# Substitutions in a minibinder against a 4'-phosphopantetheinyl transferase domain

The starting design was a 65-residue minibinder modelled against a 4'-phosphopantetheinyl transferase domain-containing protein from *Fructilactobacillus*. All structures and outcomes here were computed, and none was measured in an assay.

Target sequence: MLKFKSGRLTDLQYQPYYQARGIEDQPKKQQTIVGKMLLAKLLELPIEQVLENDGIDFGKHGKPYFKDQNIYFNISHSNNLVLVAISDQPLGIDLEKIKPLSLDRLSNAFTVGELAYLNKFKEPRKSEQILRLWTIKEAVLKDLGIGLSGKPKSIAVTVPRMDVAERDGQQFKIDFLGVDPQYIGTMASKI

Starting design: MTLAEAKQRAIDAASRAQAAHPDETVTVTETFEVEERMGGRRRRVRVRLTVTISPDGISILERRR

Backbone model:
Amino acid sequence: MLKFKSGRLTDLQYQPYYQARGIEDQPKKQQTIVGKMLLAKLLELPIEQVLENDGIDFGKHGKPYFKDQNIYFNISHSNNLVLVAISDQPLGIDLEKIKPLSLDRLSNAFTVGELAYLNKFKEPRKSEQILRLWTIKEAVLKDLGIGLSGKPKSIAVTVPRMDVAERDGQQFKIDFLGVDPQYIGTMASKI
Amino acid sequence: MTLAEAKQRAIDAASRAQAAHPDETVTVTETFEVEERMGGRRRRVRVRLTVTISPDGISILERRR
């Protein structure tokens, strides 16, 4: 089972919740509220229960999880958009707005084979391919719950398919979560 | 076809299914062979697209093979 949903910070349905908390000018706090409201909708739970973290704990790197439940979730946000996914399996997701990227600035995140692959493209496709690989690596690190302390280069993505990633002998299934044409959403889960 | 064309076809199929029930969530799954250019070569990639259309919007699950 996999379900996912996105929401924009500017959607009018969220405004009363910002006002009640005095956060109309605080995007980072708004991202948290929208993420929890999306999660509540996906789980069909009362919004206030999720907003108050009822039954939610946090791992040592800050990854939230449900206590005493067999449902896993992950939240990612970028600019004005928040993405939430739930599954019956552990997962990580990453959401990034499509933008011009310099491979030279990001080369330390990629294996030699990935760099060779990426260098076969011209803009604007090159930046999109870079971002797809980047979001895969971020999603894998989030699935593992180790955050940015994990080195993205340690994750090898099968190119050109981008359907599997591997780190330290562990394989991950990769899916793309399309919720807005200006964004790339990516999910990773252990195989 | 291209990935963009495959996505549009999948959206169109889901939209036709939703037209009969515009207030409901509709999910349509279809597999496509898409062609991608890489260094002057054409590669065929199988892509399973699951489109969900609801009053809240459109989402696409893209699974590549």

The binder's third strand lay alongside a target strand, with backbone hydrogen bonds from Ile60 to target Gly178 and from Glu62 to target Phe176. Salt bridges joined binder Asp56 to target Lys5 and Lys41, Glu62 to target Arg132, and Arg63 to target Asp175. From the binder's first two strands, Met38 and Arg43 reached a second patch, around target Phe121 and Pro160.

Each trial made substitutions in the baseline, the best binder up to that point.

## Trial 1: K7R + L61F + R65K

Helical Lys7 sat near target Arg132, third-strand Leu61 rested against target Leu2, Phe4 and Asp175, and the terminal Arg65 backbone hydrogen-bonded to target Arg161. The variant greatly underperformed in silico and could not be placed reliably. Phenylalanine may have crowded the leucine's site, though its effect was not isolated.

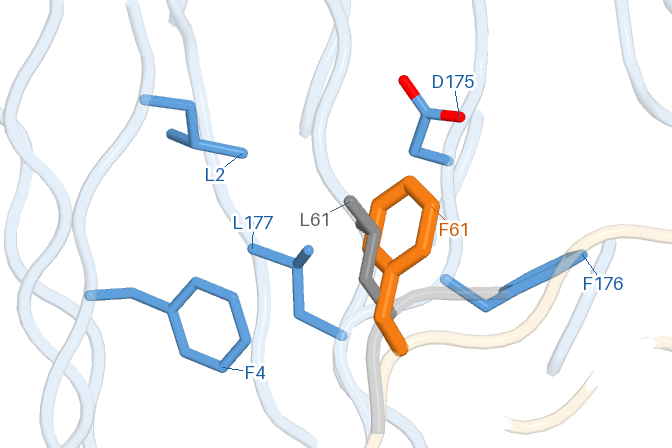
L61F beside target Leu2, Phe4 and Asp175, with the old side chain gray, the new one orange and target residues blue. Only one of the repeated predictions is pictured each time, with dashes for its possible hydrogen bonds; the text follows the consensus of the predictions, so the two can differ.

## Trial 2: E62R + R64Q

In the third strand, Glu62 paired with target Arg132, while Arg64 contacted target Phe176 and the Arg161 backbone. The substitutions were expected to reduce affinity sharply, and no dependable binding mode emerged. Reversing the charge at position 62 probably turned attraction into repulsion.

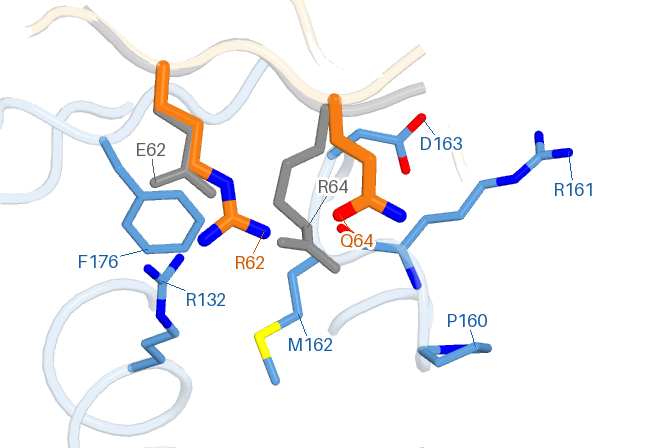
E62R + R64Q overlaid on the baseline pose, near target Arg132, Arg161 and Phe176.

## Trial 3: S15R + R65A

Ser15, in the helix, had no persistent target contact, and Arg65 bonded through its backbone to target Arg161. This pair outperformed the baseline in silico and was carried forward. Arg15 stayed clear of the interface, Ala65 grazed target Arg161 and Asp163, and binder Gly39 gained a backbone hydrogen bond with target Lys120. Removing a positive charge near Arg161 may have helped.

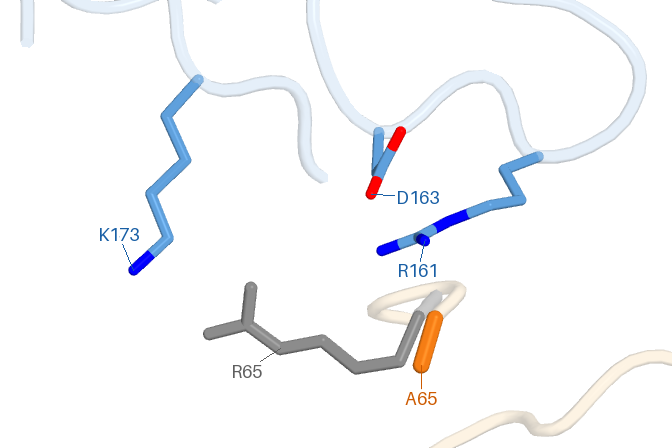
R65A beside target Arg161, Asp163 and Lys173.

## Trial 4: M38R + S59A + I60Y

Met38 lay against target Tyr117, Lys120 and Phe121. In the third strand, Ser59 touched target Phe4 and Ile60 paired with target Gly178. The variant underperformed badly in silico, leaving its placement uncertain. Arginine near target Lys120 or a bulky ring on the pairing strand could have been responsible.

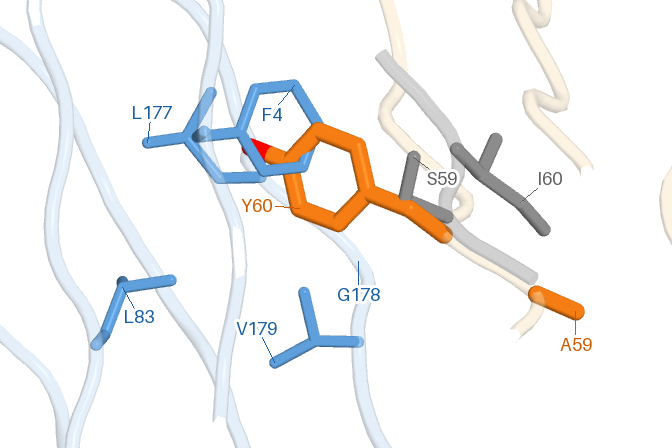
S59A + I60Y overlaid on the baseline pose, near target Phe4 and Gly178.

## Trial 5: S59A + I60W

Ser59 and Ile60, next to target Phe4 and Gly178 respectively, changed here without Met38. The expected effect was to reduce affinity. The binder adopted a different pose: Ala59 formed a backbone hydrogen bond with target Phe4, and Trp60 leaned on target Lys3, without the bond to Gly178. The original strand pairing may accommodate a large ring poorly at position 60.

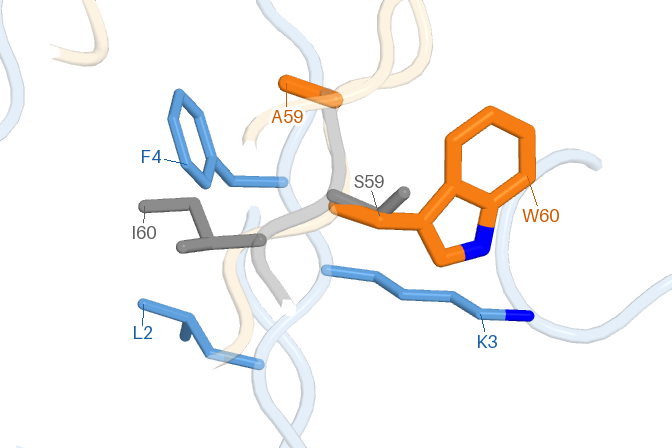
S59A + I60W near target Lys3 and Phe4, with the baseline overlaid on the variant's pose.

## Trial 6: G39D + S59L

Loop residue Gly39 shared a backbone hydrogen bond with target Lys120, and Ser59 met target Phe4. In silico, the pair underperformed by a wide margin, with no trustworthy pose. The loop may have needed glycine's flexibility, or leucine may have been too large beside Phe4.

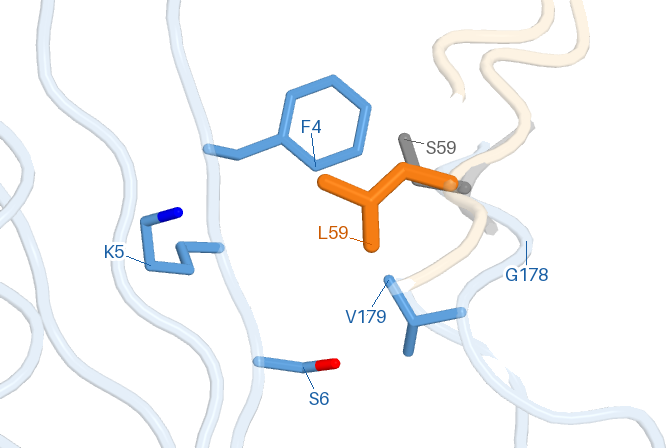
S59L beside target Phe4, Lys5 and Gly178.

## Trial 7: D23G + R42V

Neither Asp23, in a loop, nor Arg42, in the second strand, touched the target consistently. Together the substitutions were expected to enhance affinity, and both entered the baseline. The new residues also made no lasting contact, and binder Arg63 stopped resting against target Lys173. The contacts did not explain the gain.

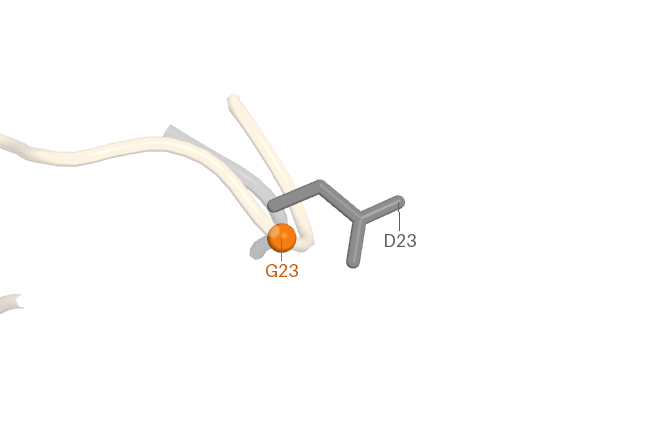
D23G, with no target residue close enough to be drawn.

## Trial 8: R43K + L61M + R64E

Arg43 touched target Pro160, Leu61 sat against target Leu2, Phe4 and Asp175, and Arg64 lay on target Phe176 near Arg132. The combination underperformed severely in silico and gave no reliable complex. Although glutamate might suit that positive neighborhood, exchanging branched leucine for flexible methionine may have cost more.

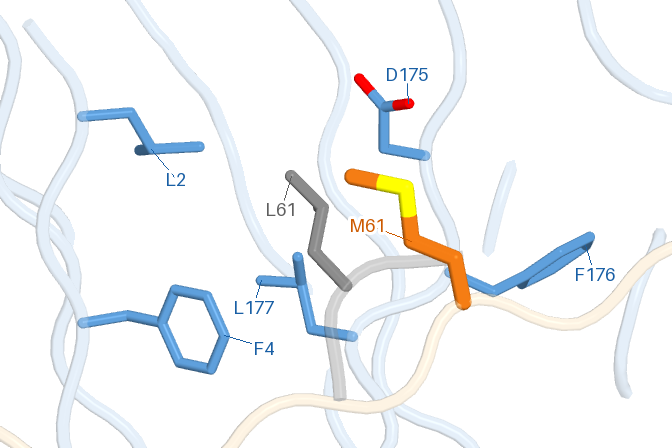
L61M beside target Leu2, Phe4 and Asp175.

## Trial 9: M38L + R43Y

At the second patch, Met38 covered target Tyr117, Lys120 and Phe121, and Arg43 met target Pro160. The variant outperformed in silico and became the baseline. Leu38 kept the Lys120 and Phe121 contacts, while Tyr43 lay on Pro160 and hydrogen-bonded to Lys120.

Binder Glu36 gained a salt bridge to target Arg125, Val45 reached target Arg161 and Arg64 reached target Met162, although Gly39 lost its hydrogen bond. Shedding a positive charge may have let the binder settle against this basic patch, but neither substitution was tried alone.

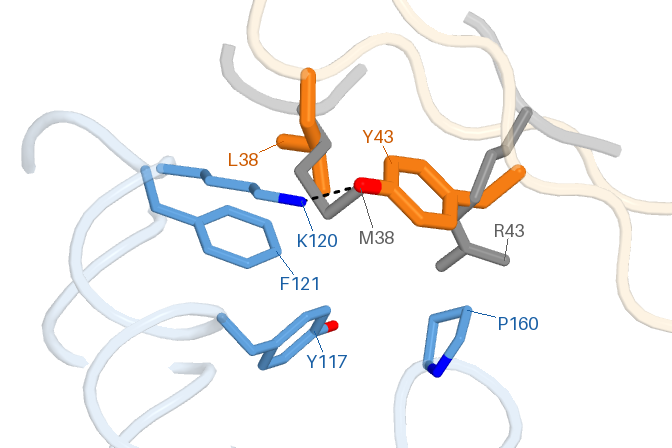
M38L + R43Y beside target Tyr117, Lys120, Phe121 and Pro160.

## Trial 10: E62Y + R63W

The neighbors Glu62 and Arg63 formed salt bridges with target Arg132 and Asp175, respectively. Aromatic replacements were expected to reduce affinity greatly. The pose was unresolved, plausibly because neutral rings could replace neither charge pair.

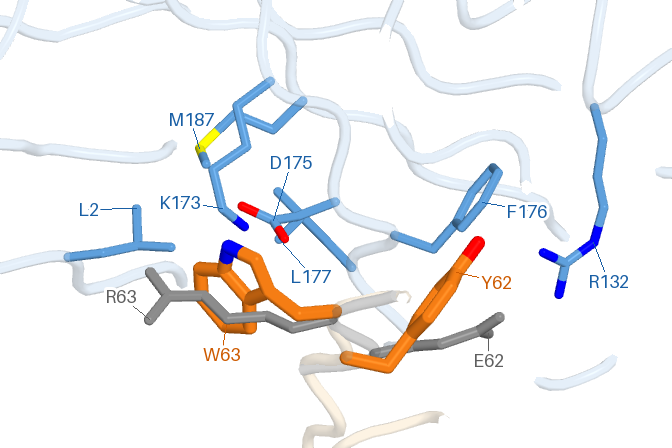
E62Y + R63W overlaid on the baseline pose, near target Arg132, Asp175 and Phe176.

## Trial 11: Y43V + V45Y + R64A

In the second strand, Tyr43 contacted target Lys120 and Pro160, and Val45 touched target Arg161. Arg64 met target Arg161, Met162 and Phe176, close to Arg132. Outperforming the baseline in silico, this set was kept.

Val43 retained the Pro160 contact without the hydrogen bond to Lys120, Tyr45 lay against Arg161, and Ala64 touched target Asp163. Less repulsion from Arg132 and a broader surface against Arg161 were both plausible contributors.

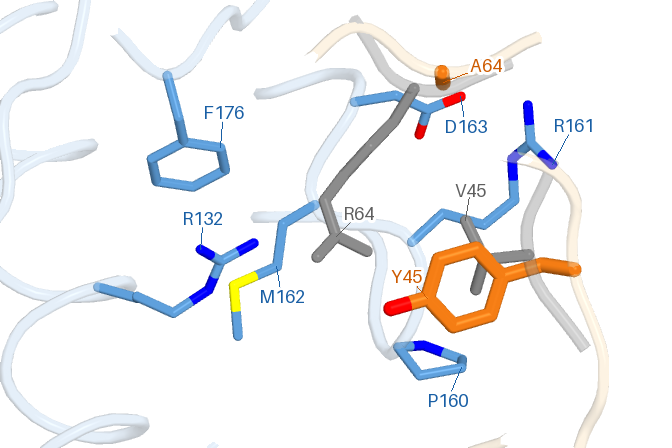
V45Y + R64A beside target Arg132, Arg161 and Asp163.

## Trial 12: L38R + S59A

Leu38 now rested on target Tyr117 and Phe121, and Ser59 on target Phe4. The variant underperformed heavily in silico and had no credible placement. As in trial 4, arginine may have suited this aromatic, lysine-flanked patch poorly, although S59A accompanied it both times.

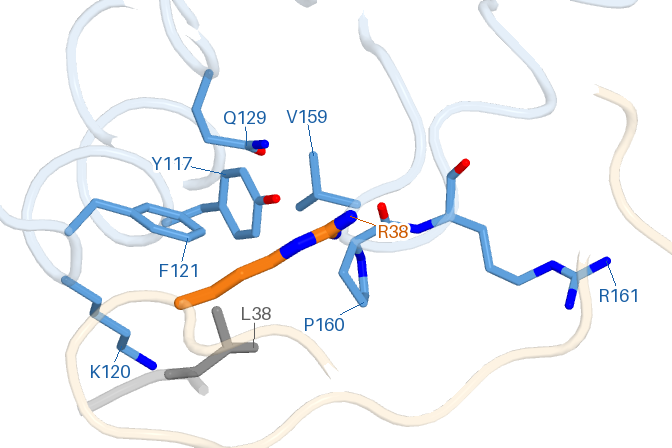
L38R overlaid on the baseline pose, near target Tyr117, Lys120 and Phe121.

## Trial 13: Y45V + E62R

Tyr45 lay against target Arg161, and Glu62 paired with target Arg132. These changes were expected to reduce affinity steeply, and the binding mode was uncertain. Earlier baselines had tolerated Val45, so charge reversal was the likelier cause.

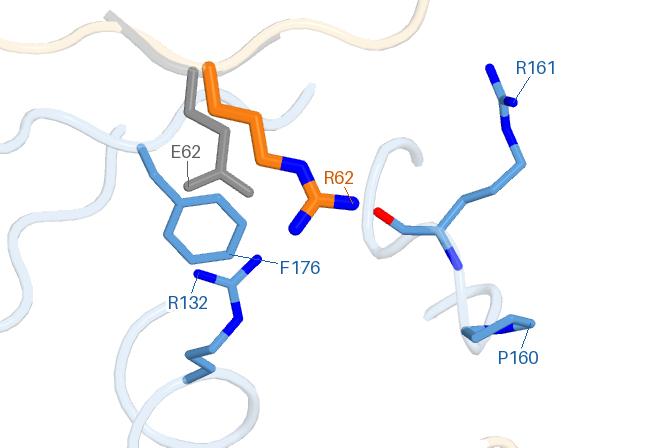
E62R overlaid on the baseline pose, near target Arg132 and Phe176.

## Trial 14: L61Y + E62Y

Midway along the third strand, Leu61 contacted target Leu2, Phe4 and Asp175, while Glu62 met target Arg132 and Phe176. The double tyrosine variant greatly underperformed in silico, without a settled pose. Crowding at position 61 may have compounded the loss of the negative charge.

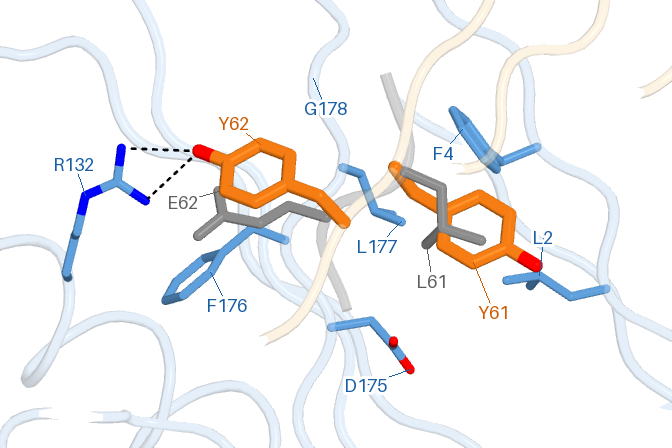
L61Y + E62Y beside target Leu2, Phe4, Arg132 and Phe176.

## Trial 15: L3A + E62F

Helical Leu3 only brushed target Arg132, the salt-bridge partner of Glu62. This pair was expected to reduce affinity by a large margin. Ala3 had no persistent contact. Phe62 preserved the backbone hydrogen bond and packing with target Phe176, and binder Glu36 gained contact with target Pro160, but the Arg132 salt bridge was gone. This suggested that strand pairing could not make up for the missing carboxylate.

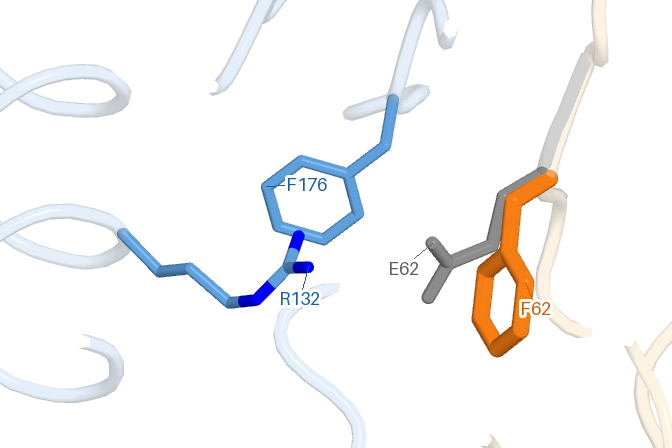
E62F beside target Arg132 and Phe176.

## Trial 16: L38I + I60K

Leu38 touched target Tyr117 and Phe121, and the Ile60 backbone bonded to target Gly178. The variant underperformed severely in silico, and its contacts could not be assigned. Lysine may have supported the pairing strand less well than isoleucine, or the altered branching at position 38 may have fitted poorly.

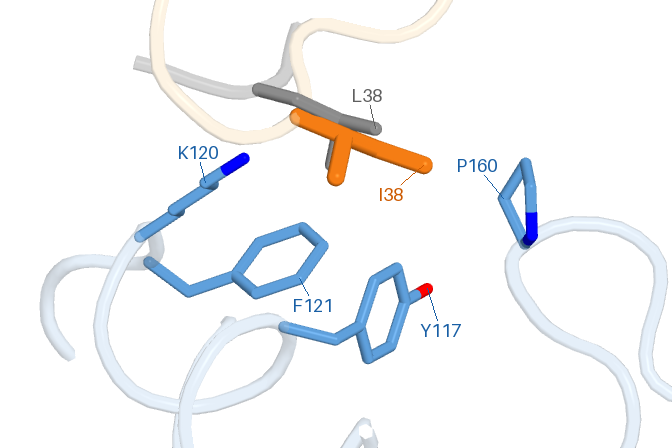
L38I overlaid on the baseline pose, near target Tyr117 and Phe121.

## Trial 17: G39Q + E62N

Gly39 lightly touched target Lys120, while Glu62 engaged target Arg132 and Phe176. Replacing both was expected to reduce affinity sharply, and no convincing complex resulted. Asparagine is polar but cannot form a salt bridge, a likely cause, though losing the loop glycine may also have mattered.

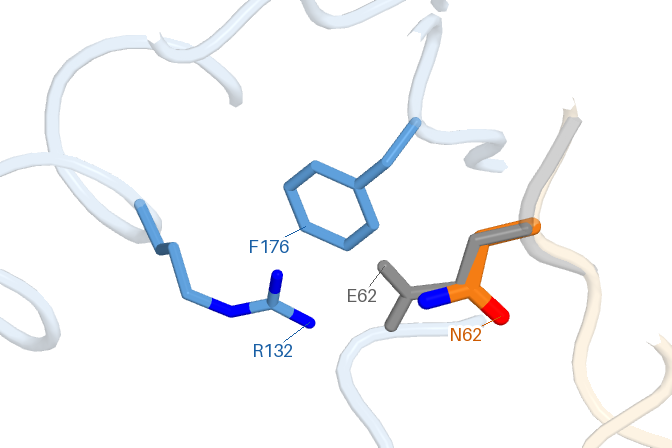
E62N overlaid on the baseline pose, near target Arg132 and Phe176.

## Trial 18: L38Y + D56T

Leu38 sat on target Tyr117 and Phe121, and loop residue Asp56 formed salt bridges with target Lys5 and Lys41. The variant roughly matched the baseline in silico and was not carried forward. Tyr38 additionally reached target Lys120 and Pro160, and Gly39 regained its backbone bond to Lys120, but Thr56 merely grazed Lys5. Broader packing may have offset the lost salt bridges.

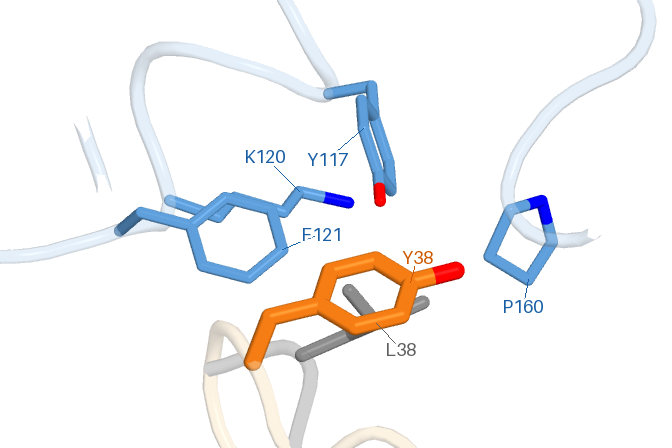
L38Y beside target Tyr117, Lys120, Phe121 and Pro160.

## The resulting design

The overall best came from trial 11 and far outperformed the start in silico, with a confidently predicted interface. It carried S15R + D23G + M38L + R42V + R43V + V45Y + R64A + R65A.

Final design: MTLAEAKQRAIDAARRAQAAHPGETVTVTETFEVEERLGGRVVRYRVRLTVTISPDGISILERAA

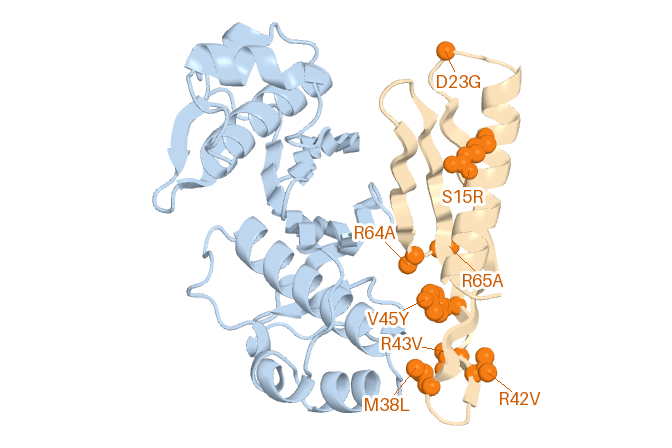
The whole final complex, with the target pale blue, the binder pale orange and side chains that differ from the start as orange spheres.

## What this target wants from a binder

The predictions favored a binder strand paired with target Phe176 and Gly178, carrying Ser59, Ile60, leucine at 61 against target Leu2 and Phe4, glutamate at 62 for target Arg132, and arginine at 63 for target Asp175. Substitutions always came in groups, so individual preferences remained inferences. Glu62 had the strongest support, since every variant lacking it greatly underperformed in silico.

At the second patch, the predictions favored leucine, or possibly tyrosine, at binder position 38 against target Tyr117 and Phe121. They also favored an uncharged residue at 43 on target Pro160, tyrosine at 45 against target Arg161, and small neutral residues at 64 and 65. Binder Glu36 and Asp56 complemented the target's positive charges, although Asp56 appeared replaceable alongside L38Y.

The changes to avoid, on these predictions, were removing the negative charge at binder position 62, placing aromatic rings at 60 through 63, and introducing positive charge at 38 or 60. Replacing Gly39 or Leu61 also looked risky.